# Refining a minibinder against Tenascin-R

The binder covers a β-sheet face of a fibronectin type-III domain from human Tenascin-R, together with the sheet's edge and neighboring loops. A helix of this 91-residue minibinder lies across the face, and one of its loops follows the edge.

Target sequence: APKNLRVGSRTATSLDLEWDNSEAEVQEYKVVYSTLAGEQYHEVLVPRGIGPTTRATLTDLVPGTEYGVGISAVMNSQQSVPATMNARTELD

Starting binder: ELLARARYKKGDDLIIELYDNDDGTYSVFSGIYRNGELIENLSGNAIIVDSFETAFLWFKFILNIYKRWVREEYGDDSDYEFEFYFRRRRR

Predicted complex (target, then binder):
Amino acid sequence: APKNLRVGSRTATSLDLEWDNSEAEVQEYKVVYSTLAGEQYHEVLVPRGIGPTTRATLTDLVPGTEYGVGISAVMNSQQSVPATMNARTELD
Amino acid sequence: ELLARARYKKGDDLIIELYDNDDGTYSVFSGIYRNGELIENLSGNAIIVDSFETAFLWFKFILNIYKRWVREEYGDDSDYEFEFYFRRRRR
């Protein structure tokens, strides 16, 4: 599982996520997110960032809303067990 | 104090737990256990929530994430075993 998941900057409609890179053979991550009630579910693949961390920006989010996020390392079409976090967008 | 636990047993145990932090906030823990030992902590840097309703929605979100992962990786649609410990009605 990816480690040290955290929120960077955020707006009313976006959340910047960052986490520490896994082993070198991990070249992408699967990021899933939705509201906590399961609305607006999305899956995206994020290529491994250069350096110690990888970042992703979630967009088109609803203001003042709690989102849940799951992130898995992807290797040879297999997914690691996800790491999870939640974050709230700002009010508009 | 522990309010709820979900356990998925398929080799190692996947455990998700909802806690009352006794300071007006709640948190959820996720981890993998082998032979009673925590071998992987799956919880990230979660924002501490200050309502039971939101905390329970977050607990359910996490359960769904891991259920989906188990189905995708192992083809297993088995359900969790649940234990609930709270006495108060949600509002």

All structures and binding changes described here are computational predictions rather than experimental observations. Each design is built on and compared with the template, the best design so far.

## 1. I65M and W69D

In the binder helix, Ile65 rests on target Pro82. Trp69 covers target Ser80, Val81 and Pro82 and hydrogen-bonds to the backbone of Gln79 and Ser80. With both substitutions, the binder is expected to bind far less tightly. No reliable bound arrangement emerges, plausibly because a small, charged aspartate cannot replace an indole on this largely nonpolar patch.

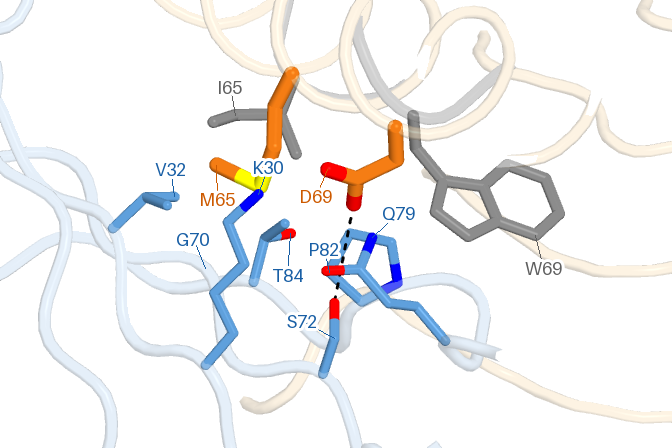
W69D and I65M near target Gln79, Pro82 and Thr84, with old side chains gray, new ones orange and target residues blue. Each close-up shows one of several predicted models, with close polar atoms joined by dashes; only those that persist from model to model count as bonds in the text.

## 2. T54Y and W69L

Leucine replaces the same tryptophan, and tyrosine replaces helix residue Thr54, which grazes target Leu36 and Glu66. Against the template, this variant loses on predicted affinity. Tyr54 only brushes Leu36. Leu69 meets target Gln79, Val81 and Pro82 without the hydrogen bonds, suggesting that hydrophobicity alone is insufficient here.

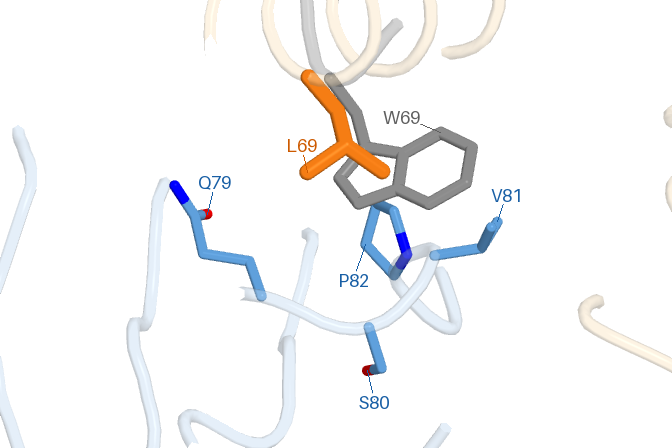
W69L beside target Gln79, Ser80, Val81 and Pro82.

## 3. I32V and E73M

Binder strand residue Ile32 contacts target Val81, while helix residue Glu73 lies against target Gln78 and Gln79, hydrogen-bonding to the latter. The computed outcome is positive for binding, and this design becomes the template. Met73 keeps both neighbors without hydrogen bonds, and binder Leu14 meets Val81 as Val32 recedes. Methionine may cover the glutamines without the cost of stripping water from a charge.

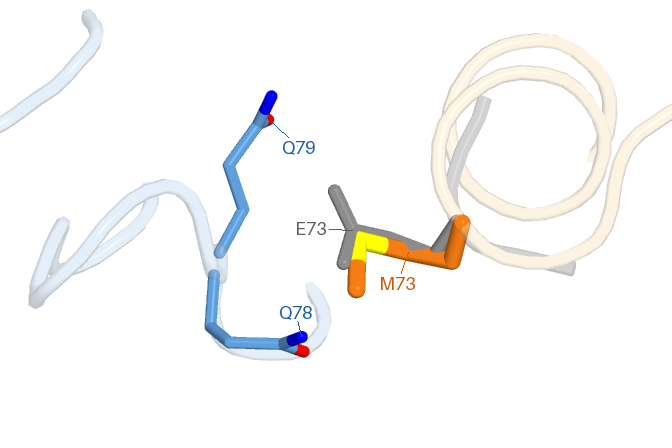
E73M beside target Gln78 and Gln79.

## 4. S30A and G44P

Binder strand residue Ser30 grazes target Thr84, with which loop residue Gly44 shares a backbone hydrogen bond. For this pair, the predicted binding verdict is unfavorable. Neither new residue holds a steady target contact. Proline lacks an amide hydrogen and restricts the backbone, so it probably disrupts pairing with the sheet edge.

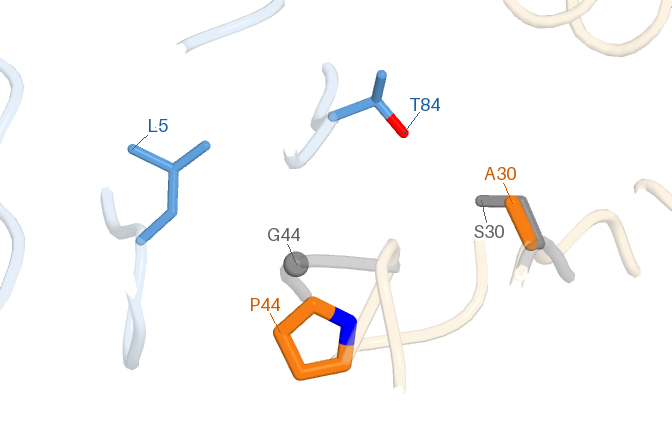
G44P and S30A near target Leu5 and Thr84.

## 5. S30Q and L42A

Ser30 now changes alongside loop residue Leu42, which leans on target Val81 and pairs with the backbone of Thr84. The binder is expected to bind less tightly. Gln30 gains a hydrogen bond to Thr84, but Ala42 makes only glancing contacts. Losing the leucine's packing and backbone pairing likely outweighs the new bond.

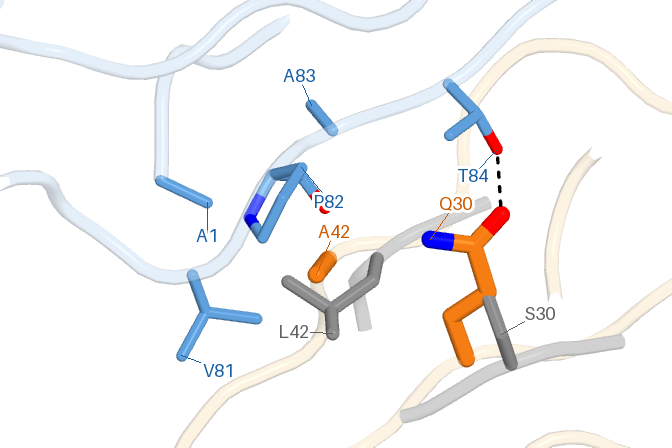
L42A and S30Q near target Val81, Ala83 and Thr84.

## 6. V32I and D50E

Binder Val32 lightly touches target Val81, and loop residue Asp50 has no lasting target contact. The variant ties with the template on predicted affinity and is not adopted. Neither position gains a contact. Since restoring isoleucine appears harmless, E73M is the likelier source of the gain in design 3.

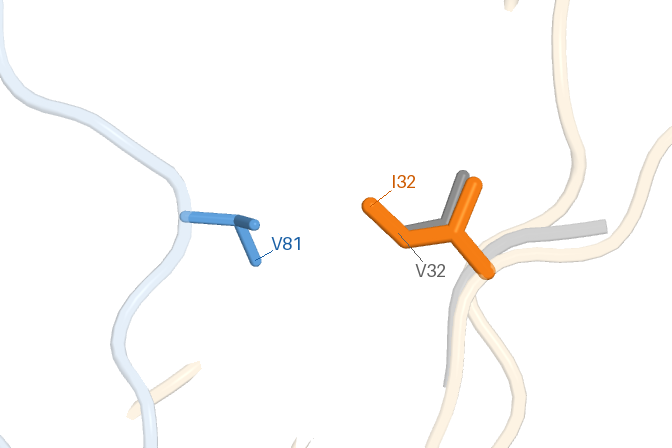
V32I beside target Val81.

## 7. R68W and W69N

Binder helix residue Arg68 lies against target Tyr41, while Trp69 grips the target loop from Gln79 to Pro82. The computed outcome is strongly negative for binding. The complex is too uncertain for contacts to be assigned. As in design 1, losing Trp69 is the likely cause, and a tryptophan one position earlier does not compensate.

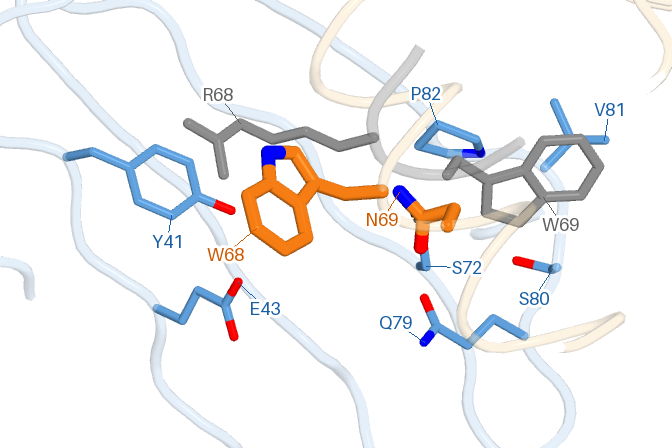
W69N and R68W near target Tyr41 and Gln79 through Pro82.

## 8. S43T and N45E

In the template's loop, Ser43 skims target Thr84 and Asn45 skims target Met85. The predicted binding verdict is favorable, and both substitutions are carried forward. Thr43 remains marginal, but Glu45 pairs its backbone with target Leu5 and Asn86, hydrogen-bonds to the Val7 backbone and lies against Arg6. Binder Ile47 also engages target Asn86 and Ala87. The loop seems better seated, perhaps helped by the opposite charges of Glu45 and Arg6.

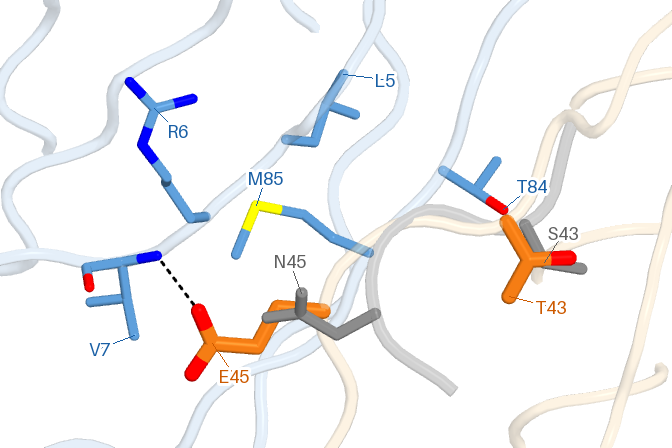
N45E and S43T near target Leu5, Arg6, Val7, Thr84 and Met85.

## 9. L42Q and I65L

Binder Leu42 sits against target Val81 and Ala83, and Ile65 against Pro82. With these substitutions, weaker binding is expected. Gln42 hydrogen-bonds to the target backbone and Leu65 additionally reaches target Gly70 and Thr84, yet binder Gly44 and Glu45 lose their backbone bonds to Thr84 and Leu5. The local gains may come at the loop's expense.

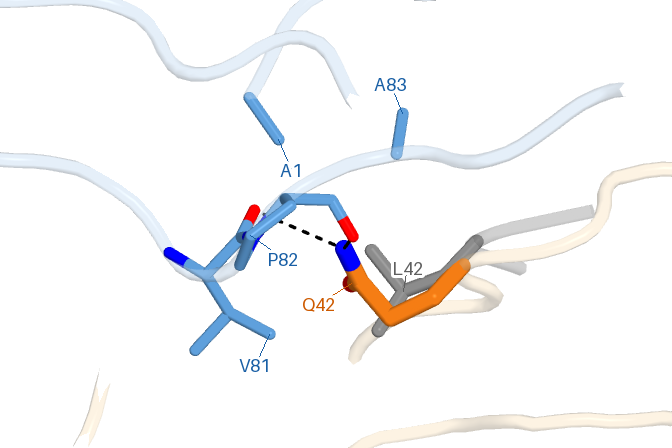
L42Q beside target Ala1, Val81, Pro82 and Ala83.

## 10. G31R and G44A

Binder strand residue Gly31 has no steady target partner, whereas Gly44 pairs with target Thr84. This variant loses to the template on modelled affinity. Arg31 finds no partner either. Ala44 keeps the pairing and touches target Leu5, but binder Glu45 loses its contacts with Leu5, Arg6 and Val7. Even a methyl group may displace the loop.

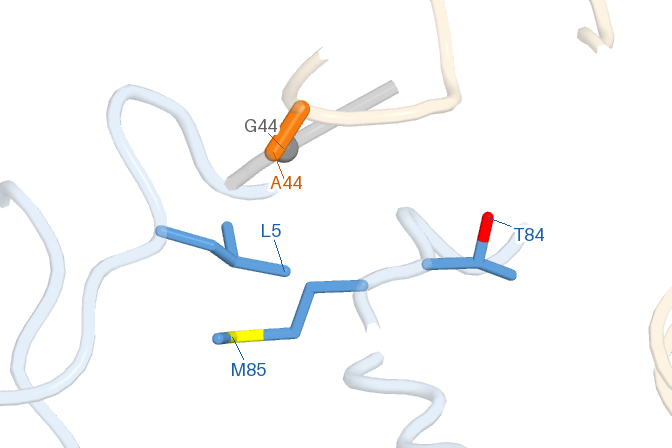
G44A near target Leu5, Thr84 and Met85.

## 11. Y19V and I62L

Binder strand residue Tyr19 lies outside the interface, and helix residue Ile62 contacts target Thr84. The computed outcome is negative for binding. Leu62 retains that contact, but binder Gly44 and Glu45 lose backbone bonds. Altered packing within the binder could shift the loop, though the direct contacts offer no explanation.

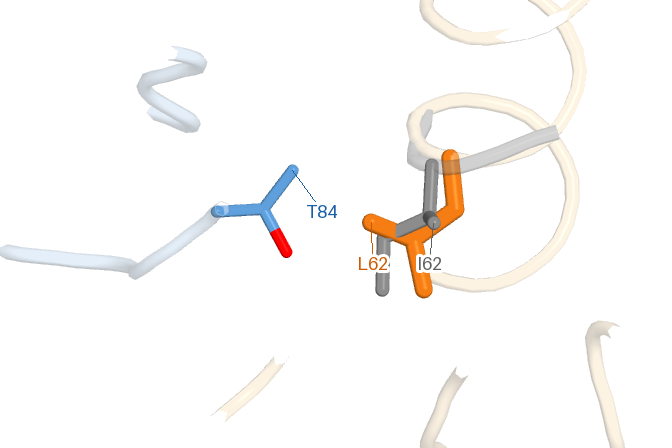
I62L beside target Thr84.

## 12. T43Y and I65Y

Tyrosines replace binder Thr43, which grazes target Thr84, and Ile65, which rests on target Pro82. The predicted verdict on binding is strongly unfavorable. Tyr43 stays peripheral, while Tyr65 spreads over target Val32, Gly70, Pro82 and Thr84 and hydrogen-bonds to Gly70. However, binder Tyr66 loses target Val81, and Glu45 its bond to target Asn86. The bulky ring at 65 may wedge the surfaces apart.

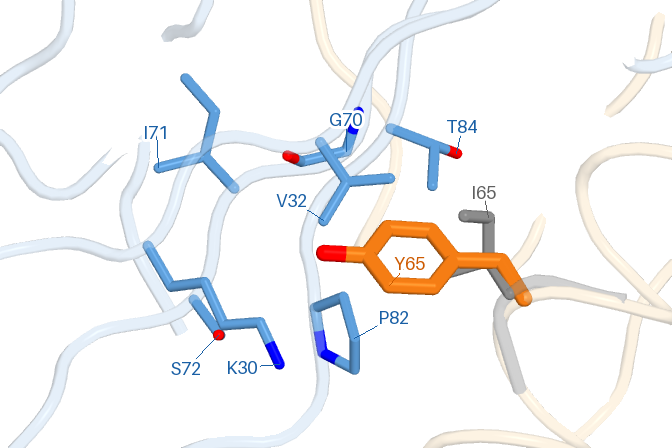
I65Y among target Val32, Gly70, Pro82 and Thr84.

## 13. E40N and R68M

Binder strand residue Glu40 hydrogen-bonds to the backbone of target Ala1, and Arg68 lies on target Tyr41. The substituted binder is expected to bind less tightly. Met68 still meets Tyr41, but Asn40 loses the hydrogen bond and the binder loop sheds backbone bonds. Arginine's charge may suit the aromatic ring better, although the two effects cannot be separated.

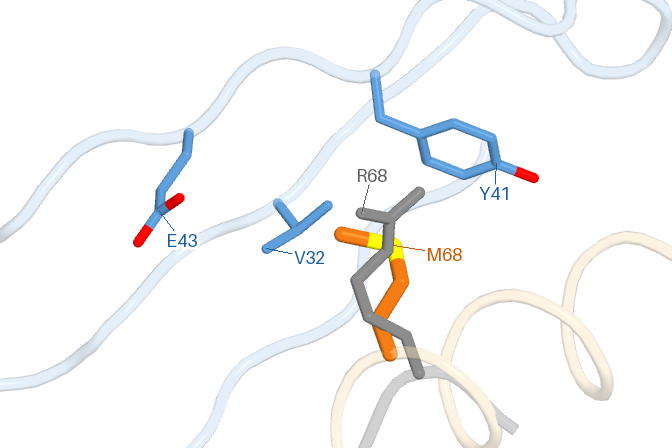
R68M near target Val32, Tyr41 and Glu43.

## 14. E40M and G44Q

Binder Glu40 and Gly44 both bond to the target backbone, at Ala1 and Thr84 respectively. Against the template, the variant loses on computed affinity. Both bonds disappear. Gln44 reaches target Asn4 and Leu5, while binder Glu45 releases Leu5, Arg6 and Val7, again suggesting that a side chain at 44 unseats the loop.

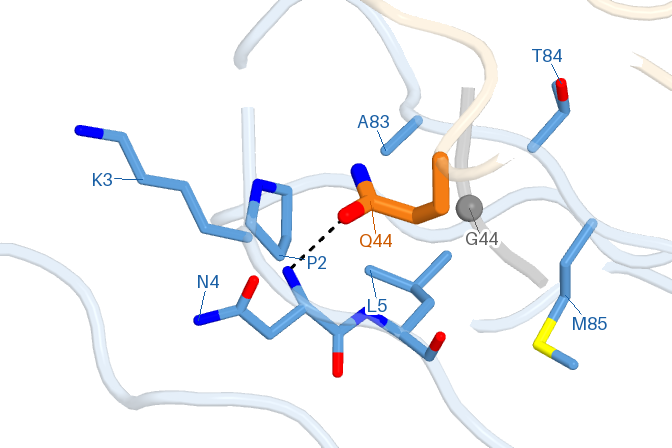
G44Q near target Asn4, Leu5 and Thr84.

## 15. E40L and T54S

Binder Glu40, bonded to target Ala1, changes together with Thr54, which brushes target Leu36 and Glu66. The computed outcome is flat for binding, so the template stays. Leu40 only skims target Ala1 and Val81, and Ser54 has no persistent contact. The Ala1 hydrogen bond appears dispensable, pointing toward R68M and G44Q in the preceding losses.

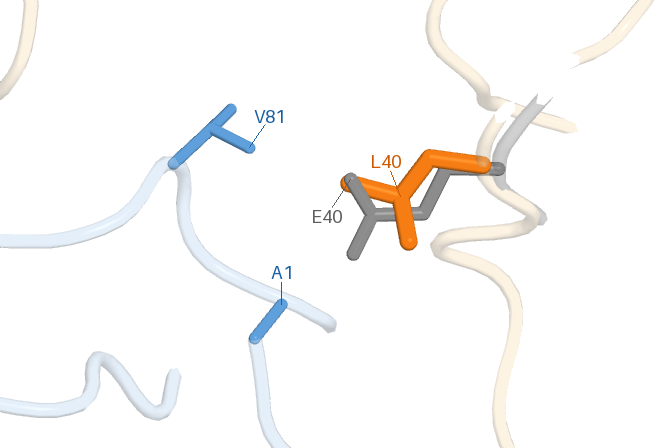
E40L near target Ala1 and Val81.

## 16. F29Y and I65V

Binder strand residue Phe29 makes no regular target contact, while Ile65 touches target Pro82. The predicted binding verdict is favorable, and this design becomes the template. Tyr29 stays off the interface and Val65 keeps Pro82, so the contacts leave the gain unexplained. Valine may fit more comfortably, or Tyr29 may act through the binder's fold.

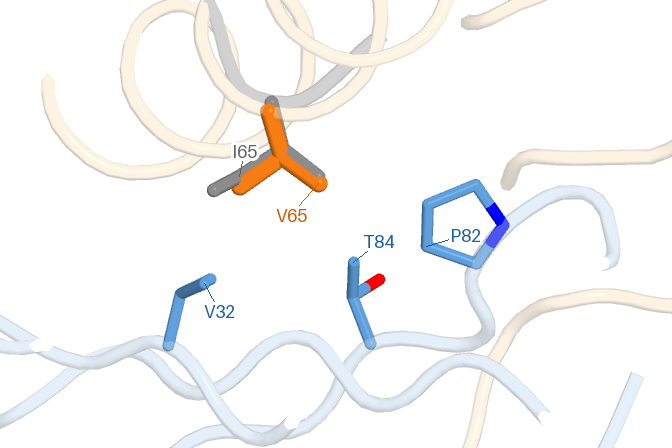
I65V near target Val32, Pro82 and Thr84.

## 17. E40L and L42Q

Binder Glu40 bonds to target Ala1, and Leu42 covers target Val81 and Ala83 while pairing with Thr84. With both replaced, binding is expected to weaken. Leu40 disengages, Gln42 merely grazes Thr84, and binder Gly44 and Glu45 lose backbone bonds. Because E40L is tolerated in design 15, the likelier cause is polar glutamine at a nonpolar site.

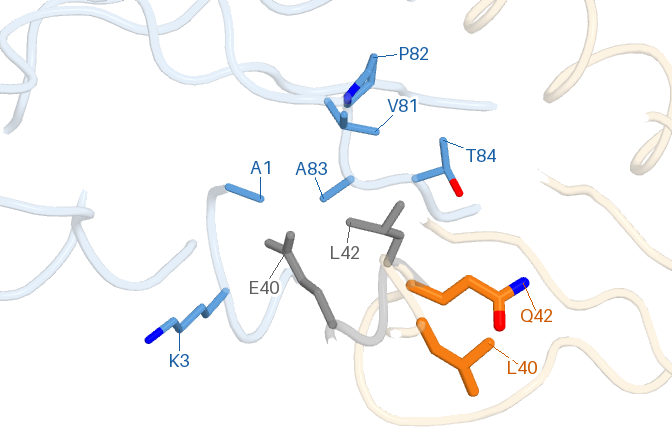
L42Q and E40L near target Ala1, Val81, Ala83 and Thr84.

## 18. K10R and D50E

Binder loop residues Lys10 and Asp50 have no stable contact with the target. The variant ties on predicted affinity, leaving the template unchanged. Neither replacement engages the target and both preserve charge, which probably explains the tie.

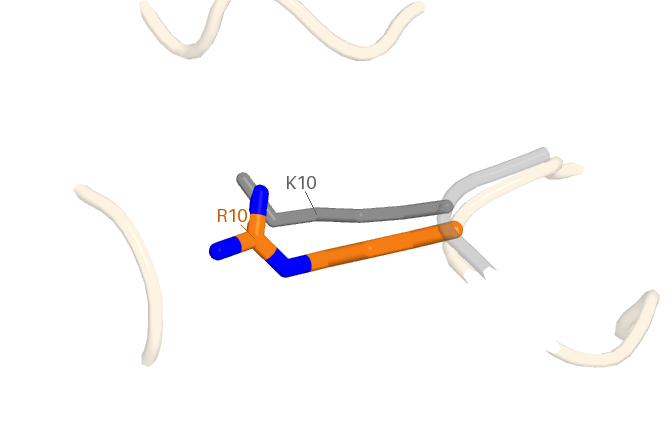
K10R, with no target residue close enough to be drawn.

## The resulting binder

Design 16 is the best overall, carrying F29Y, I32V, S43T, N45E, I65V and E73M. It is predicted to bind far better than the starting binder, and its interface is modelled with confidence.

Final sequence: ELLARARYKKGDDLIIELYDNDDGTYSVYSGVYRNGELIENLTGEAIIVDSFETAFLWFKFILNVYKRWVREMYGDDSDYEFEFYFRRRRR

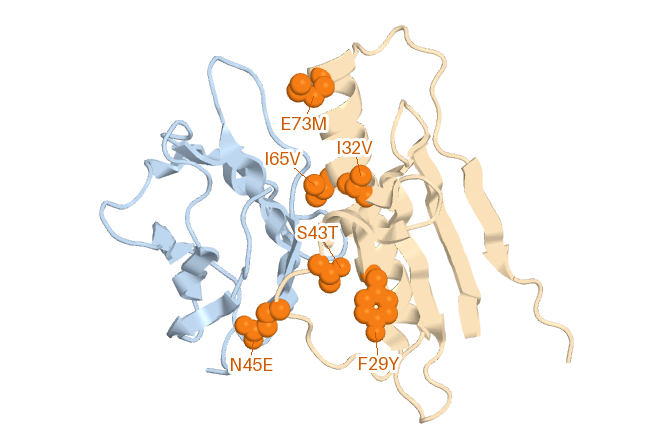
The final complex, with the target pale blue, the binder pale orange and side chains that differ from the start as orange spheres.

## What this target wants from a binder

On the binder helix, the predictions favor aromatic residues that both pack and hydrogen-bond: Trp69 and Tyr66 cover target Val81 and Pro82 and bond to the adjacent backbone. Between them, position 65 suits a compact aliphatic residue, while at 73 uncharged methionine suits target Gln79. Binder Trp58, Phe61 and Ile62 cover the sheet face, Arg68 meets target Tyr41, and Glu72 forms a salt bridge with target Lys30. Positions 58, 61, 66 and 72 are never varied, so their roles rest on modelled contacts alone.

Along the sheet edge, the predictions favor a binder loop that pairs with the target backbone, with hydrophobic Leu42 and Ile47, glycine at 44, and Glu45 beside target Arg6. Binder positions 10, 32, 40 and 50 appear more tolerant.

Although substitutions are always tested in pairs, the predictions consistently disfavor designs that replace Trp69, shrink Leu42 or make it polar, add a side chain at 44, or put bulk at 65. New contacts at one position are a poor trade when the loop loses its backbone pairing.